The target is a CpXC domain-containing protein from Chloroflexota, possibly one domain of a longer chain. The binding site spans several strands, a helix and nearby loops.

Target sequence: MPQTQIACPRCKQMISANVEQLFDVTADPQAKQRMLSGQSNFARCPHCGYQGRLATPVVYHDNANELLLTFFRPN

The starting design is a 74-residue minibinder: MSEKEFKKELNELIEEVGGEGESFHAKPDWRKYKDPEKLLEEIRKILREDLSNEDKIWEIMMAIIKLQDEHKNN

Here is the predicted structure of the unmutated complex.
């Protein structure tokens, strides 16, 4: 699970988060478990104490089960 | 519950958290759920929580995936 440097949504200081934008179950069978773990795309800021889900784009695609979930924040 | 009722209620709930527009898309297949009404009730529960929209959207995605798995694993 990739660690990425992002700006904290509250205080804007740089923090590390596990950011993943594509969960393709066919290409990576473990992607479902990562999605269900609740650890992806979540910010924990040690500077101001912010905790919450990131507003980054996400695609979850499970072709075998005909499931497509997308989250895009327009603007 | 019928497929039509499921689609209608689900779309209303998805639009509630995502607002009008295409910020959150989810069209799970009614036939892939052992109890489609359970999914809708879980989503309603999530929407009543004091959470950000991003947190609610993520919880809804996980509920959709998890309850579909319960059908396959049963």
């Amino acid at each position: 699970m990739p660690q990425t440097q992002i700006a904290c949504p509250r205080c804007k200081q740089m923090i590390s988060a596990n950011v993943e934008q594509l969960f393709d179950v066919t290409a990576d069978p473990q992607a479902k478990q990562r999605m269900l773990s609740g650890q992806s795309n979540f910010a924990r800021c040690p500077h101001c104490g912010y905790q919450g889900r990131l507003a980054t784009p996400v695609v979850y695609h499970d072709n075998a089960n005909e499931l497509l979930l997308t989250f895009f924040r327009p603007n | 519950m019928s497929e039509k009722e499921f689609k209608k209620e689900l779309n209303e709930l998805i639009e509630e958290v995502g607002g009008e527009g295409e910020s959150f898309h989810a069209k799970p297949d009614w036939r892939k759920y052992k109890d489609p009404e359970k999914l809708l009730e879980e989503i309603r529960k999530i929407l009543r929580e004091d959470l950000s929209n991003e947190d609610k959207i993520w919880e809804i995605m996980m509920a959709i995936i998890k309850l579909q798995d319960e059908h396959k694993n049963n």

Every structure here is predicted, and every verdict on binding is computed from those structures rather than measured. Each variant mutates the parent, the best binder so far.

## Variant 1

Binder Glu22, in a loop, grazes target Phe72, while strand residue His25 pairs backbones with target Thr70. Would p.Glu22Leu with p.His25Val hurt the predicted grip?

No, it should hold about steady, and the parent stays. Leu22 meets target Phe71 and Arg73. Val25 keeps the hydrogen bond, which needs only backbone atoms.

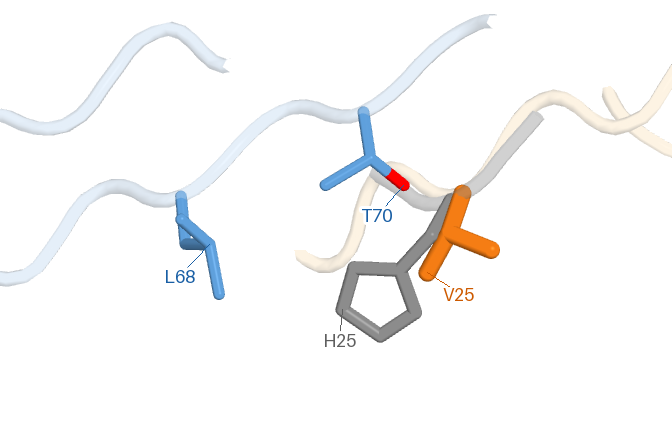
The p.His25Val mutation near target Leu68 and Thr70, with the old side chain gray, the new one orange and target residues blue. The close-ups each come from a single predicted structure, whose polar contacts are dashed; the description keeps to bonds found in a majority of the models.

## Variant 2

Binder Ala26, in a loop, brushes target Leu68 and Leu69, and Ile57, in helix 3, rests on target Phe71. Which way, if any, would p.Ala26Glu with p.Ile57Tyr move predicted binding?

Sharply downward. Glu26 only skims Leu68, and Tyr57 still meets Phe71. The ring may fit poorly, or the charge may be unwelcome beside leucine.

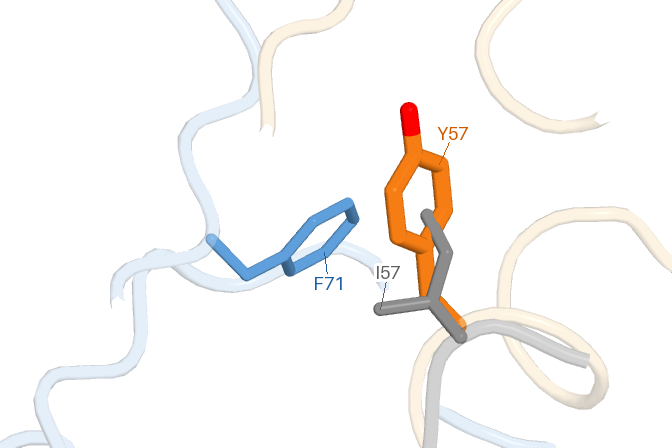
The p.Ile57Tyr mutation beside target Phe71.

## Variant 3

Binder Glu54, in helix 3, touches target Arg53, Ala55 and Phe71 and forms a salt bridge with Arg73. Binder Phe24 and Gln68 make only glancing contacts. What is the net modelled effect of p.Phe24Trp, p.Glu54Gln and p.Gln68Ala?

A large loss. Trp24 reaches Phe71 and Ala68 stays peripheral. Neutral Gln54 keeps the packing but loses the salt bridge, a plausible cost.

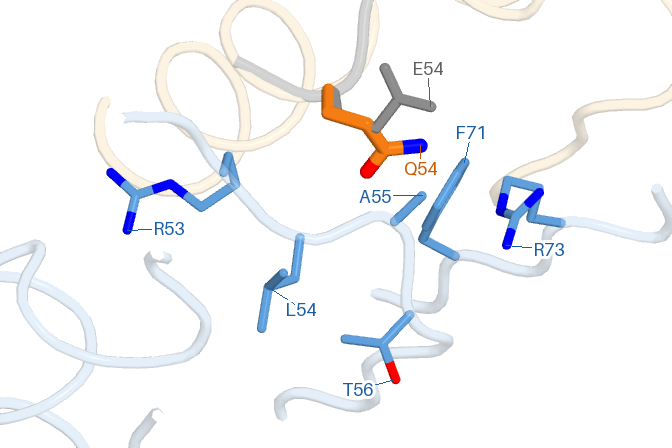
The p.Glu54Gln mutation near target Arg53, Ala55, Phe71 and Arg73.

## Variant 4

Binder loop residues Lys27 and Asp29 lie near target Leu68 and the like-charged Glu66, respectively. Binder Trp58, in helix 3, covers target Phe23, Met35, Ser40, Asn41, Arg53 and Val58. True or false: p.Lys27His, p.Asp29Asn and p.Trp58Tyr would boost predicted affinity?

True, and this becomes the parent. His27 pairs backbones with Leu68, and Asn29 trades likely repulsion for a hydrogen bond to Glu66. Tyr58 contacts target Met35, Arg53 and Phe71 and hydrogen-bonds to Asn41. Any of the three could contribute.

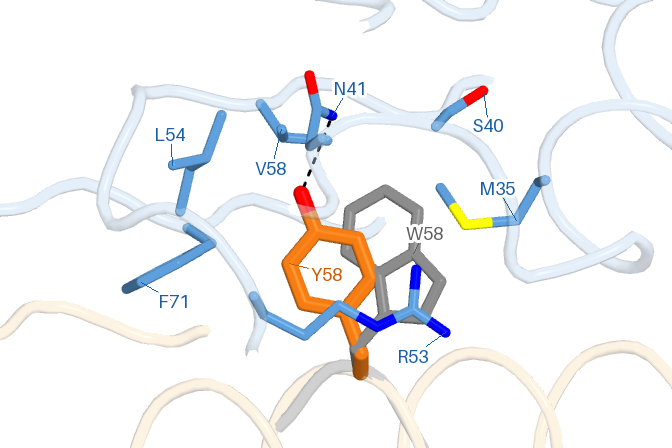
The p.Trp58Tyr mutation among target Met35, Asn41, Arg53 and Phe71.

## Variant 5

Binder Tyr58 holds target Met35, Asn41, Arg53 and Phe71, and Ile64, further along helix 3, lies against target Leu67 and Leu69. Is modelled binding impaired by p.Tyr58Ser with p.Ile64Pro?

Yes, severely, and the binder docks differently. Ser58 has no lasting contact, and Pro64 merely grazes target Leu68. Losing the ring and putting proline in a helix could each be responsible.

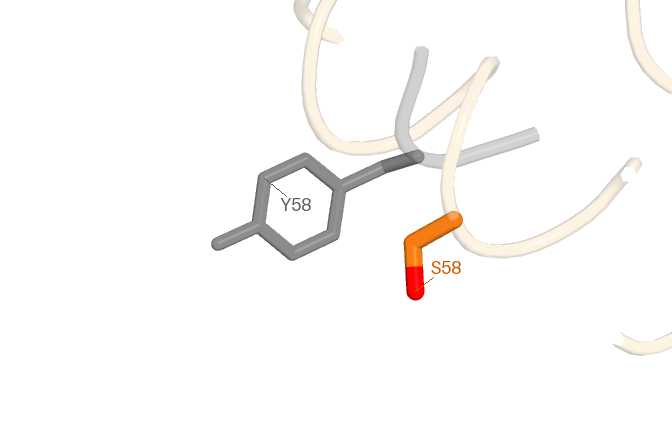
The p.Tyr58Ser mutation, with the old binder laid onto the new pose and no target residue close enough to draw.

## Variant 6

Binder Glu22 and Ile57 touch target Phe71, while Ile65, in helix 3, nestles among target Lys32, Leu36, Tyr60 and Leu69. How do p.Glu22Arg, p.Ile57Phe and p.Ile65Thr alter the predicted interaction?

It is greatly diminished. Arg22 leaves Phe71, though Phe57 adds target Val58 and Thr70. Thr65 reaches only target Lys32 and Met35, and seems too small and polar for this hydrophobic patch.

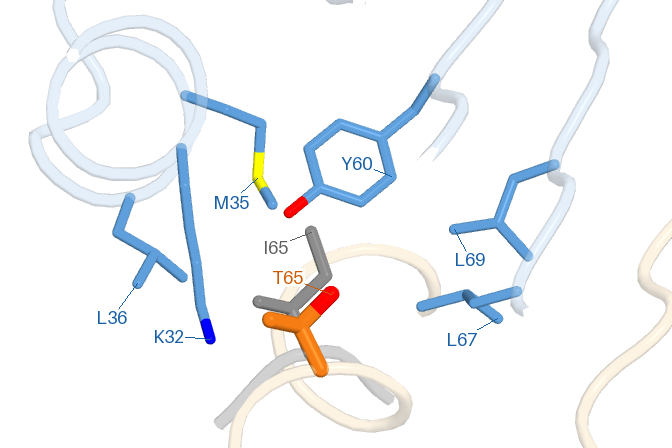
The p.Ile65Thr mutation near target Lys32, Leu36, Tyr60 and Leu69.

## Variant 7

Binder Ala26 brushes target Leu68 and Leu69, Tyr58 hydrogen-bonds to target Asn41, and Asp69, in helix 3, forms a salt bridge with target Lys32. Would p.Ala26Gly, p.Tyr58His and p.Asp69Lys hurt the predicted grip?

Yes, badly. Gly26 stays marginal, Lys69 loses the bridge, and His58 retains only target Arg53. The smaller ring probably cannot span tyrosine's site.

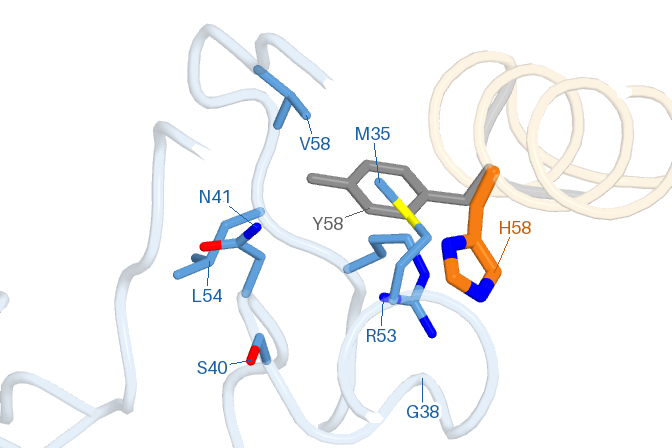
The p.Tyr58His mutation near target Met35, Asn41 and Arg53.

## Variant 8

Binder strand residue Ser23 pairs backbones with target Phe72, Tyr58 lies between target Met35 and Arg53, and Asp69 bridges to target Lys32. Where would p.Ser23Lys, p.Tyr58Asp and p.Asp69Asn send predicted binding?

Downward. Lys23 keeps the pairing, and Asn69 loses contact. Asp58 forms a salt bridge with Arg53, which seems a poor exchange for the ring's packing.

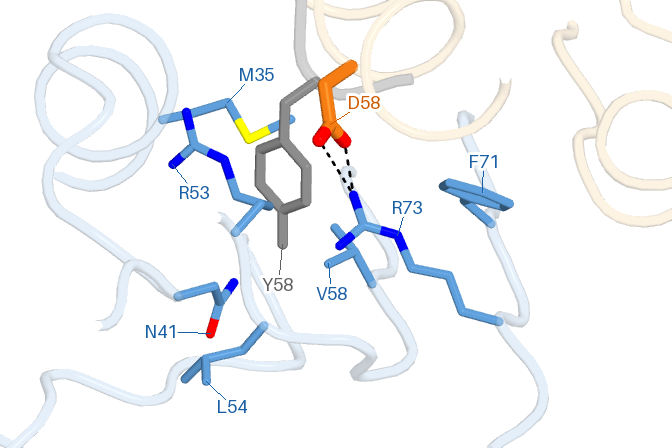
The p.Tyr58Asp mutation near target Met35, Asn41, Arg53 and Phe71.

## Variant 9

In binder helix 3, Lys66 leans on target Leu36 and Asp69 pairs with target Lys32. What is the net computed effect of p.Lys66Trp with p.Asp69Glu?

Essentially none, so the parent stays. Trp66 scarcely reaches Leu36 and Glu69 has no steady partner, suggesting that both original contacts are dispensable.

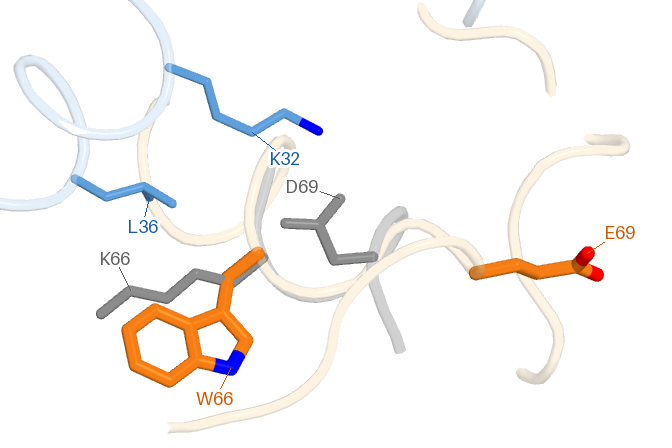
The p.Lys66Trp and p.Asp69Glu mutations near target Lys32 and Leu36.

## Variant 10

Binder Gly18, in helix 1, has no lasting target contact, while Ile57 and Tyr58 share target Phe71. True or false: p.Gly18Lys, p.Ile57Ala and p.Tyr58Trp would raise predicted affinity?

False; it falls. Lys18 finds no partner, and Trp58 regains its broad footprint without tyrosine's hydrogen bond. Ala57 still touches Phe71 but presumably covers less of it.

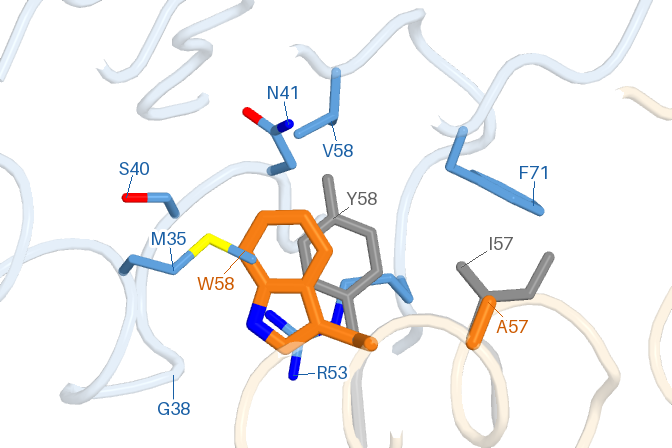
The p.Tyr58Trp and p.Ile57Ala mutations near target Met35, Asn41, Arg53 and Phe71.

## Variant 11

Binder Ser23 pairs with target Phe72, while helix 3 residues Met62 and Gln68 touch target Leu36 and Asn65, respectively. Is predicted binding impaired by p.Ser23Arg, p.Met62Leu and p.Gln68Lys?

Yes, although all three gain contacts. Arg23 adds target Pro74, Leu62 adds target Met35, and Lys68 bridges to target Asp62. But Lys68 also nears the like-charged target Lys32, and binder Asp55 and Tyr58 lose their hydrogen bonds to target Arg53 and Asn41, which may outweigh the gains.

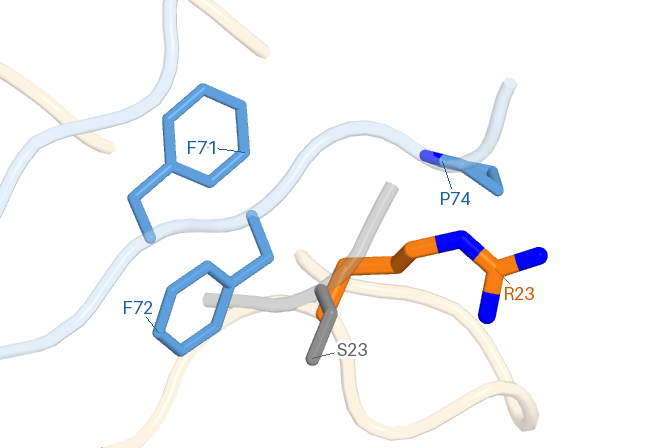
The p.Ser23Arg mutation beside target Phe71, Phe72 and Pro74.

## Variant 12

Binder Gly18 has no steady partner, and Glu22 lies against target Phe71. How do p.Gly18Asn and p.Glu22Met alter the modelled interaction?

It is enhanced, and both are carried forward. Asn18 makes no lasting contact, while Met22 spans target Phe71 and Arg73. A flexible nonpolar chain may suit this surface, but Leu22 reached the same residues without a gain, so contacts alone do not explain it.

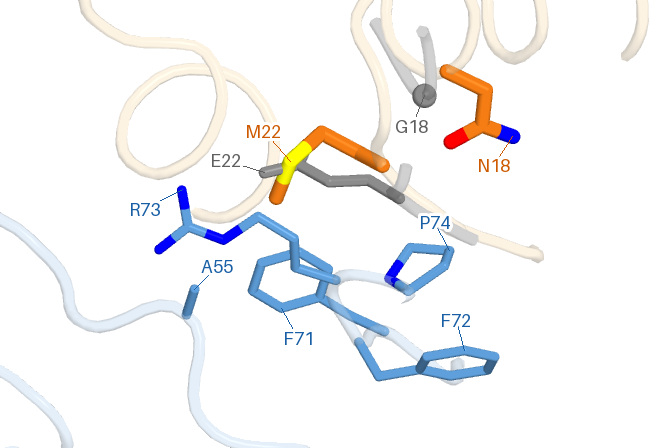
The p.Glu22Met and p.Gly18Asn mutations, with target Phe71, Phe72 and Arg73.

## Variant 13

Binder Met62 touches target Leu36, while Gly19 in helix 1 and Lys72 in helix 3 lack steady contacts. Would p.Gly19Lys, p.Met62Thr and p.Lys72Met hurt the predicted grip?

No, they improve it, giving a new parent. Thr62 keeps Leu36, Met72 grazes target Asn65, and Lys19 has no partner. Binder His27 even loses its backbone bond, so the contacts leave the gain unexplained.

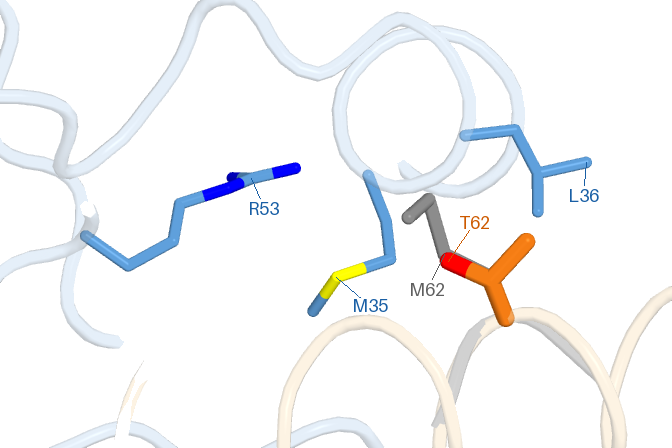
The p.Met62Thr mutation near target Met35, Leu36 and Arg53.

## Variant 14

Binder Tyr58 contacts target Met35, Asn41, Arg53 and Phe71, and Met72 skims target Asn65. In what direction, if any, would p.Tyr58Met with p.Met72Glu move expected binding?

Steeply downward. Glu72 remains marginal. Met58 keeps Met35 and Arg53 but loses Phe71 and the bond to Asn41, suggesting that hydrophobic bulk alone is insufficient.

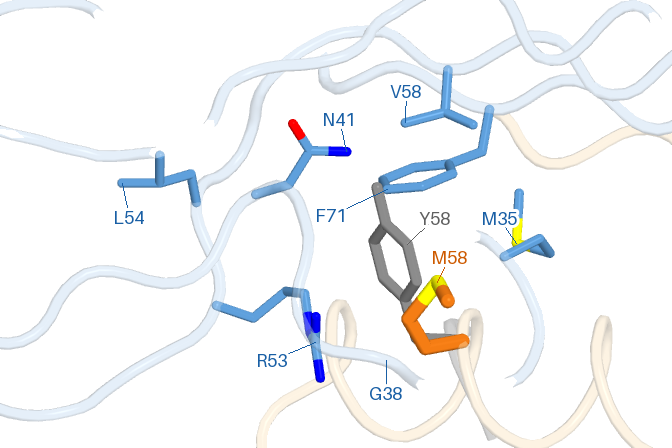
The p.Tyr58Met mutation among target Met35, Asn41, Arg53 and Phe71.

## Variant 15

Binder His25 pairs backbones with target Thr70, and Ile57 rests on target Phe71. What is the net predicted effect of p.His25Ser with p.Ile57Lys?

A large loss. Both contacts persist, but binder Glu54 loses its bridge to target Arg73. Lysine's charge may disturb this arginine-flanked patch, or serine may support the strand less well.

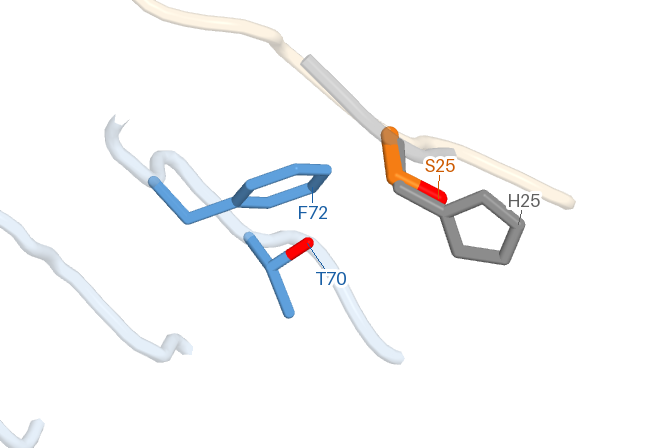
The p.His25Ser mutation near target Thr70 and Phe72.

## Variant 16

Binder Asp55, in helix 3, hydrogen-bonds to the backbone of target Arg53, and Gln68 touches target Asn65. True or false: p.Asp55Asn with p.Gln68Asp would boost computed affinity?

False; it drops sharply. Both replacements keep their contacts, so the cause is unclear. Removing a negative charge beside Arg53 is one possibility.

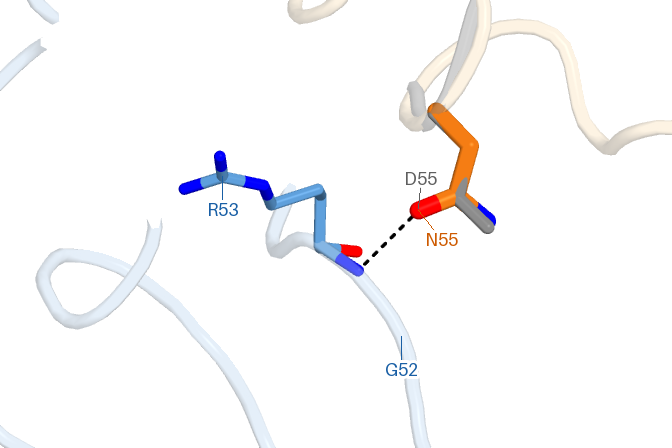
The p.Asp55Asn mutation beside target Gly52 and Arg53.

## Variant 17

Binder Ser23 meets target Phe72 and Pro74, and Tyr58 reaches target Met35, Asn41, Arg53 and Phe71. Is predicted binding impaired by p.Ser23Leu with p.Tyr58Leu?

Yes, heavily. Leu23 keeps Phe72 but loses Pro74. Leu58 loses Met35 and Asn41, probably for want of tyrosine's reach and hydroxyl.

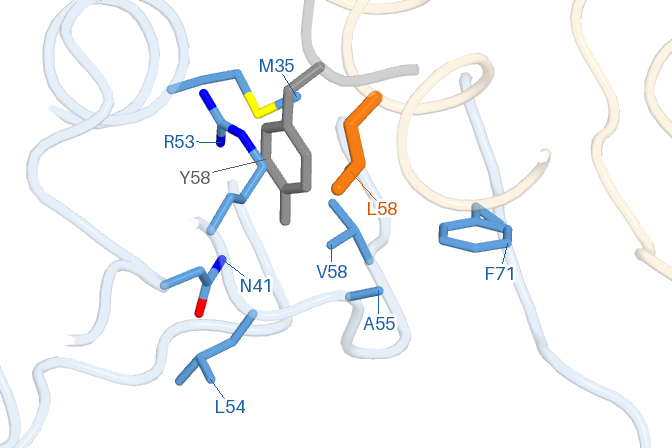
The p.Tyr58Leu mutation near target Met35, Asn41, Arg53 and Phe71.

## Variant 18

Binder Phe24 grazes target Thr70 and Phe71, Asn29 hydrogen-bonds to target Glu66, and Ile57 rests on Phe71. How do p.Phe24Ala, p.Asn29Gln and p.Ile57Arg alter the predicted interaction?

It is diminished. Ala24 and Arg57 both touch Phe71, and Arg57 bonds to the backbone of target Thr56, but Gln29 loses its hydrogen bond. That loss, or a charge replacing isoleucine, may be the cost.

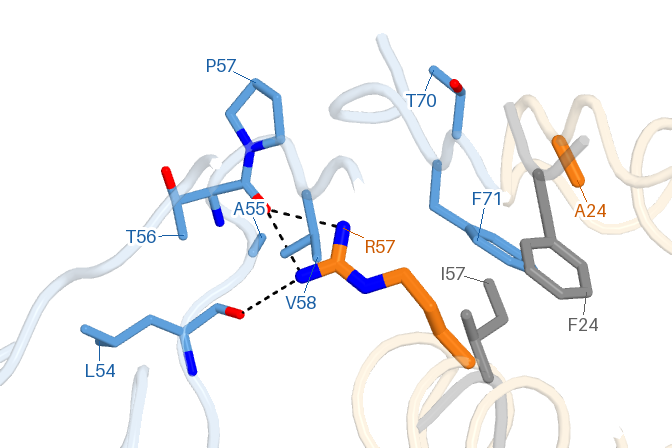
The p.Ile57Arg and p.Phe24Ala mutations near target Thr56, Thr70 and Phe71.

## Variant 19

Binder Ile57 contacts target Phe71, and Ile64 contacts target Leu67 and Leu69. Would p.Ile57His with p.Ile64Val hurt the modelled grip?

Yes, greatly. Both keep their partners, but binder Asp55 and Tyr58 lose their hydrogen bonds to target Arg53 and Asn41. Altered packing may shift helix 3.

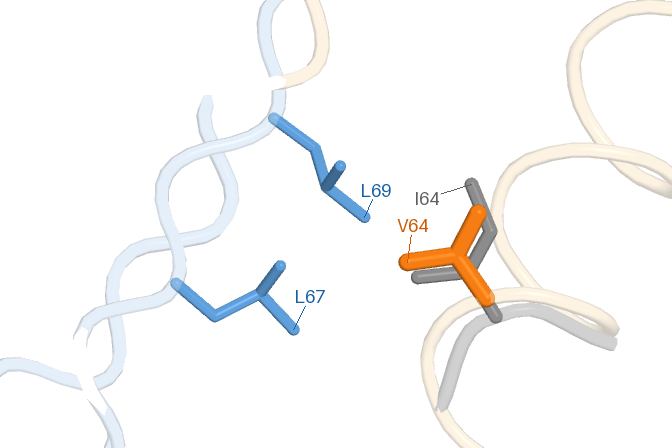
The p.Ile64Val mutation beside target Leu67 and Leu69.

## What the target wants

The best design is variant 13, which also carries the mutations of variants 4 and 12. It is predicted to bind far better than the start, with a confidently modelled interface.

Final sequence: MSEKEFKKELNELIEEVNKEGMSFHAHPNWRKYKDPEKLLEEIRKILREDLSNEDKIYEIMTAIIKLQDEHMNN

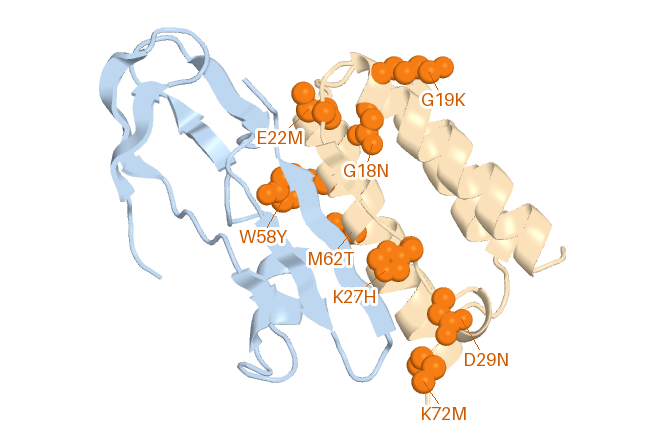
The final complex, with the target pale blue, the binder pale orange and side chains that differ from the start as orange spheres.

The predictions favor a binder strand whose residues 23 and 25 pair backbones with target Phe72 and Thr70. Serine is preferred at 23, while 25 accepts histidine or valine. Nearby, they favor Met22 against target Phe71 and Arg73, and neutral Asn29 beside target Glu66.

On helix 3, they favor acidic Glu54 and Asp55 facing target Arg73 and Arg53, and Tyr58, whose ring packs while its hydroxyl can bond to target Asn41. Isoleucines at 57, 64 and 65 cover the hydrophobic surface around target Phe71, Leu67, Leu69 and Leu36. Binder positions 66 and 69 appear more forgiving.

The predictions discourage replacing Tyr58, those isoleucines or Gln68, neutralizing the two acids, and putting proline in helix 3. Because mutations always come in groups here, each preference is an inference, and extra contacts alone do not ensure better predicted binding.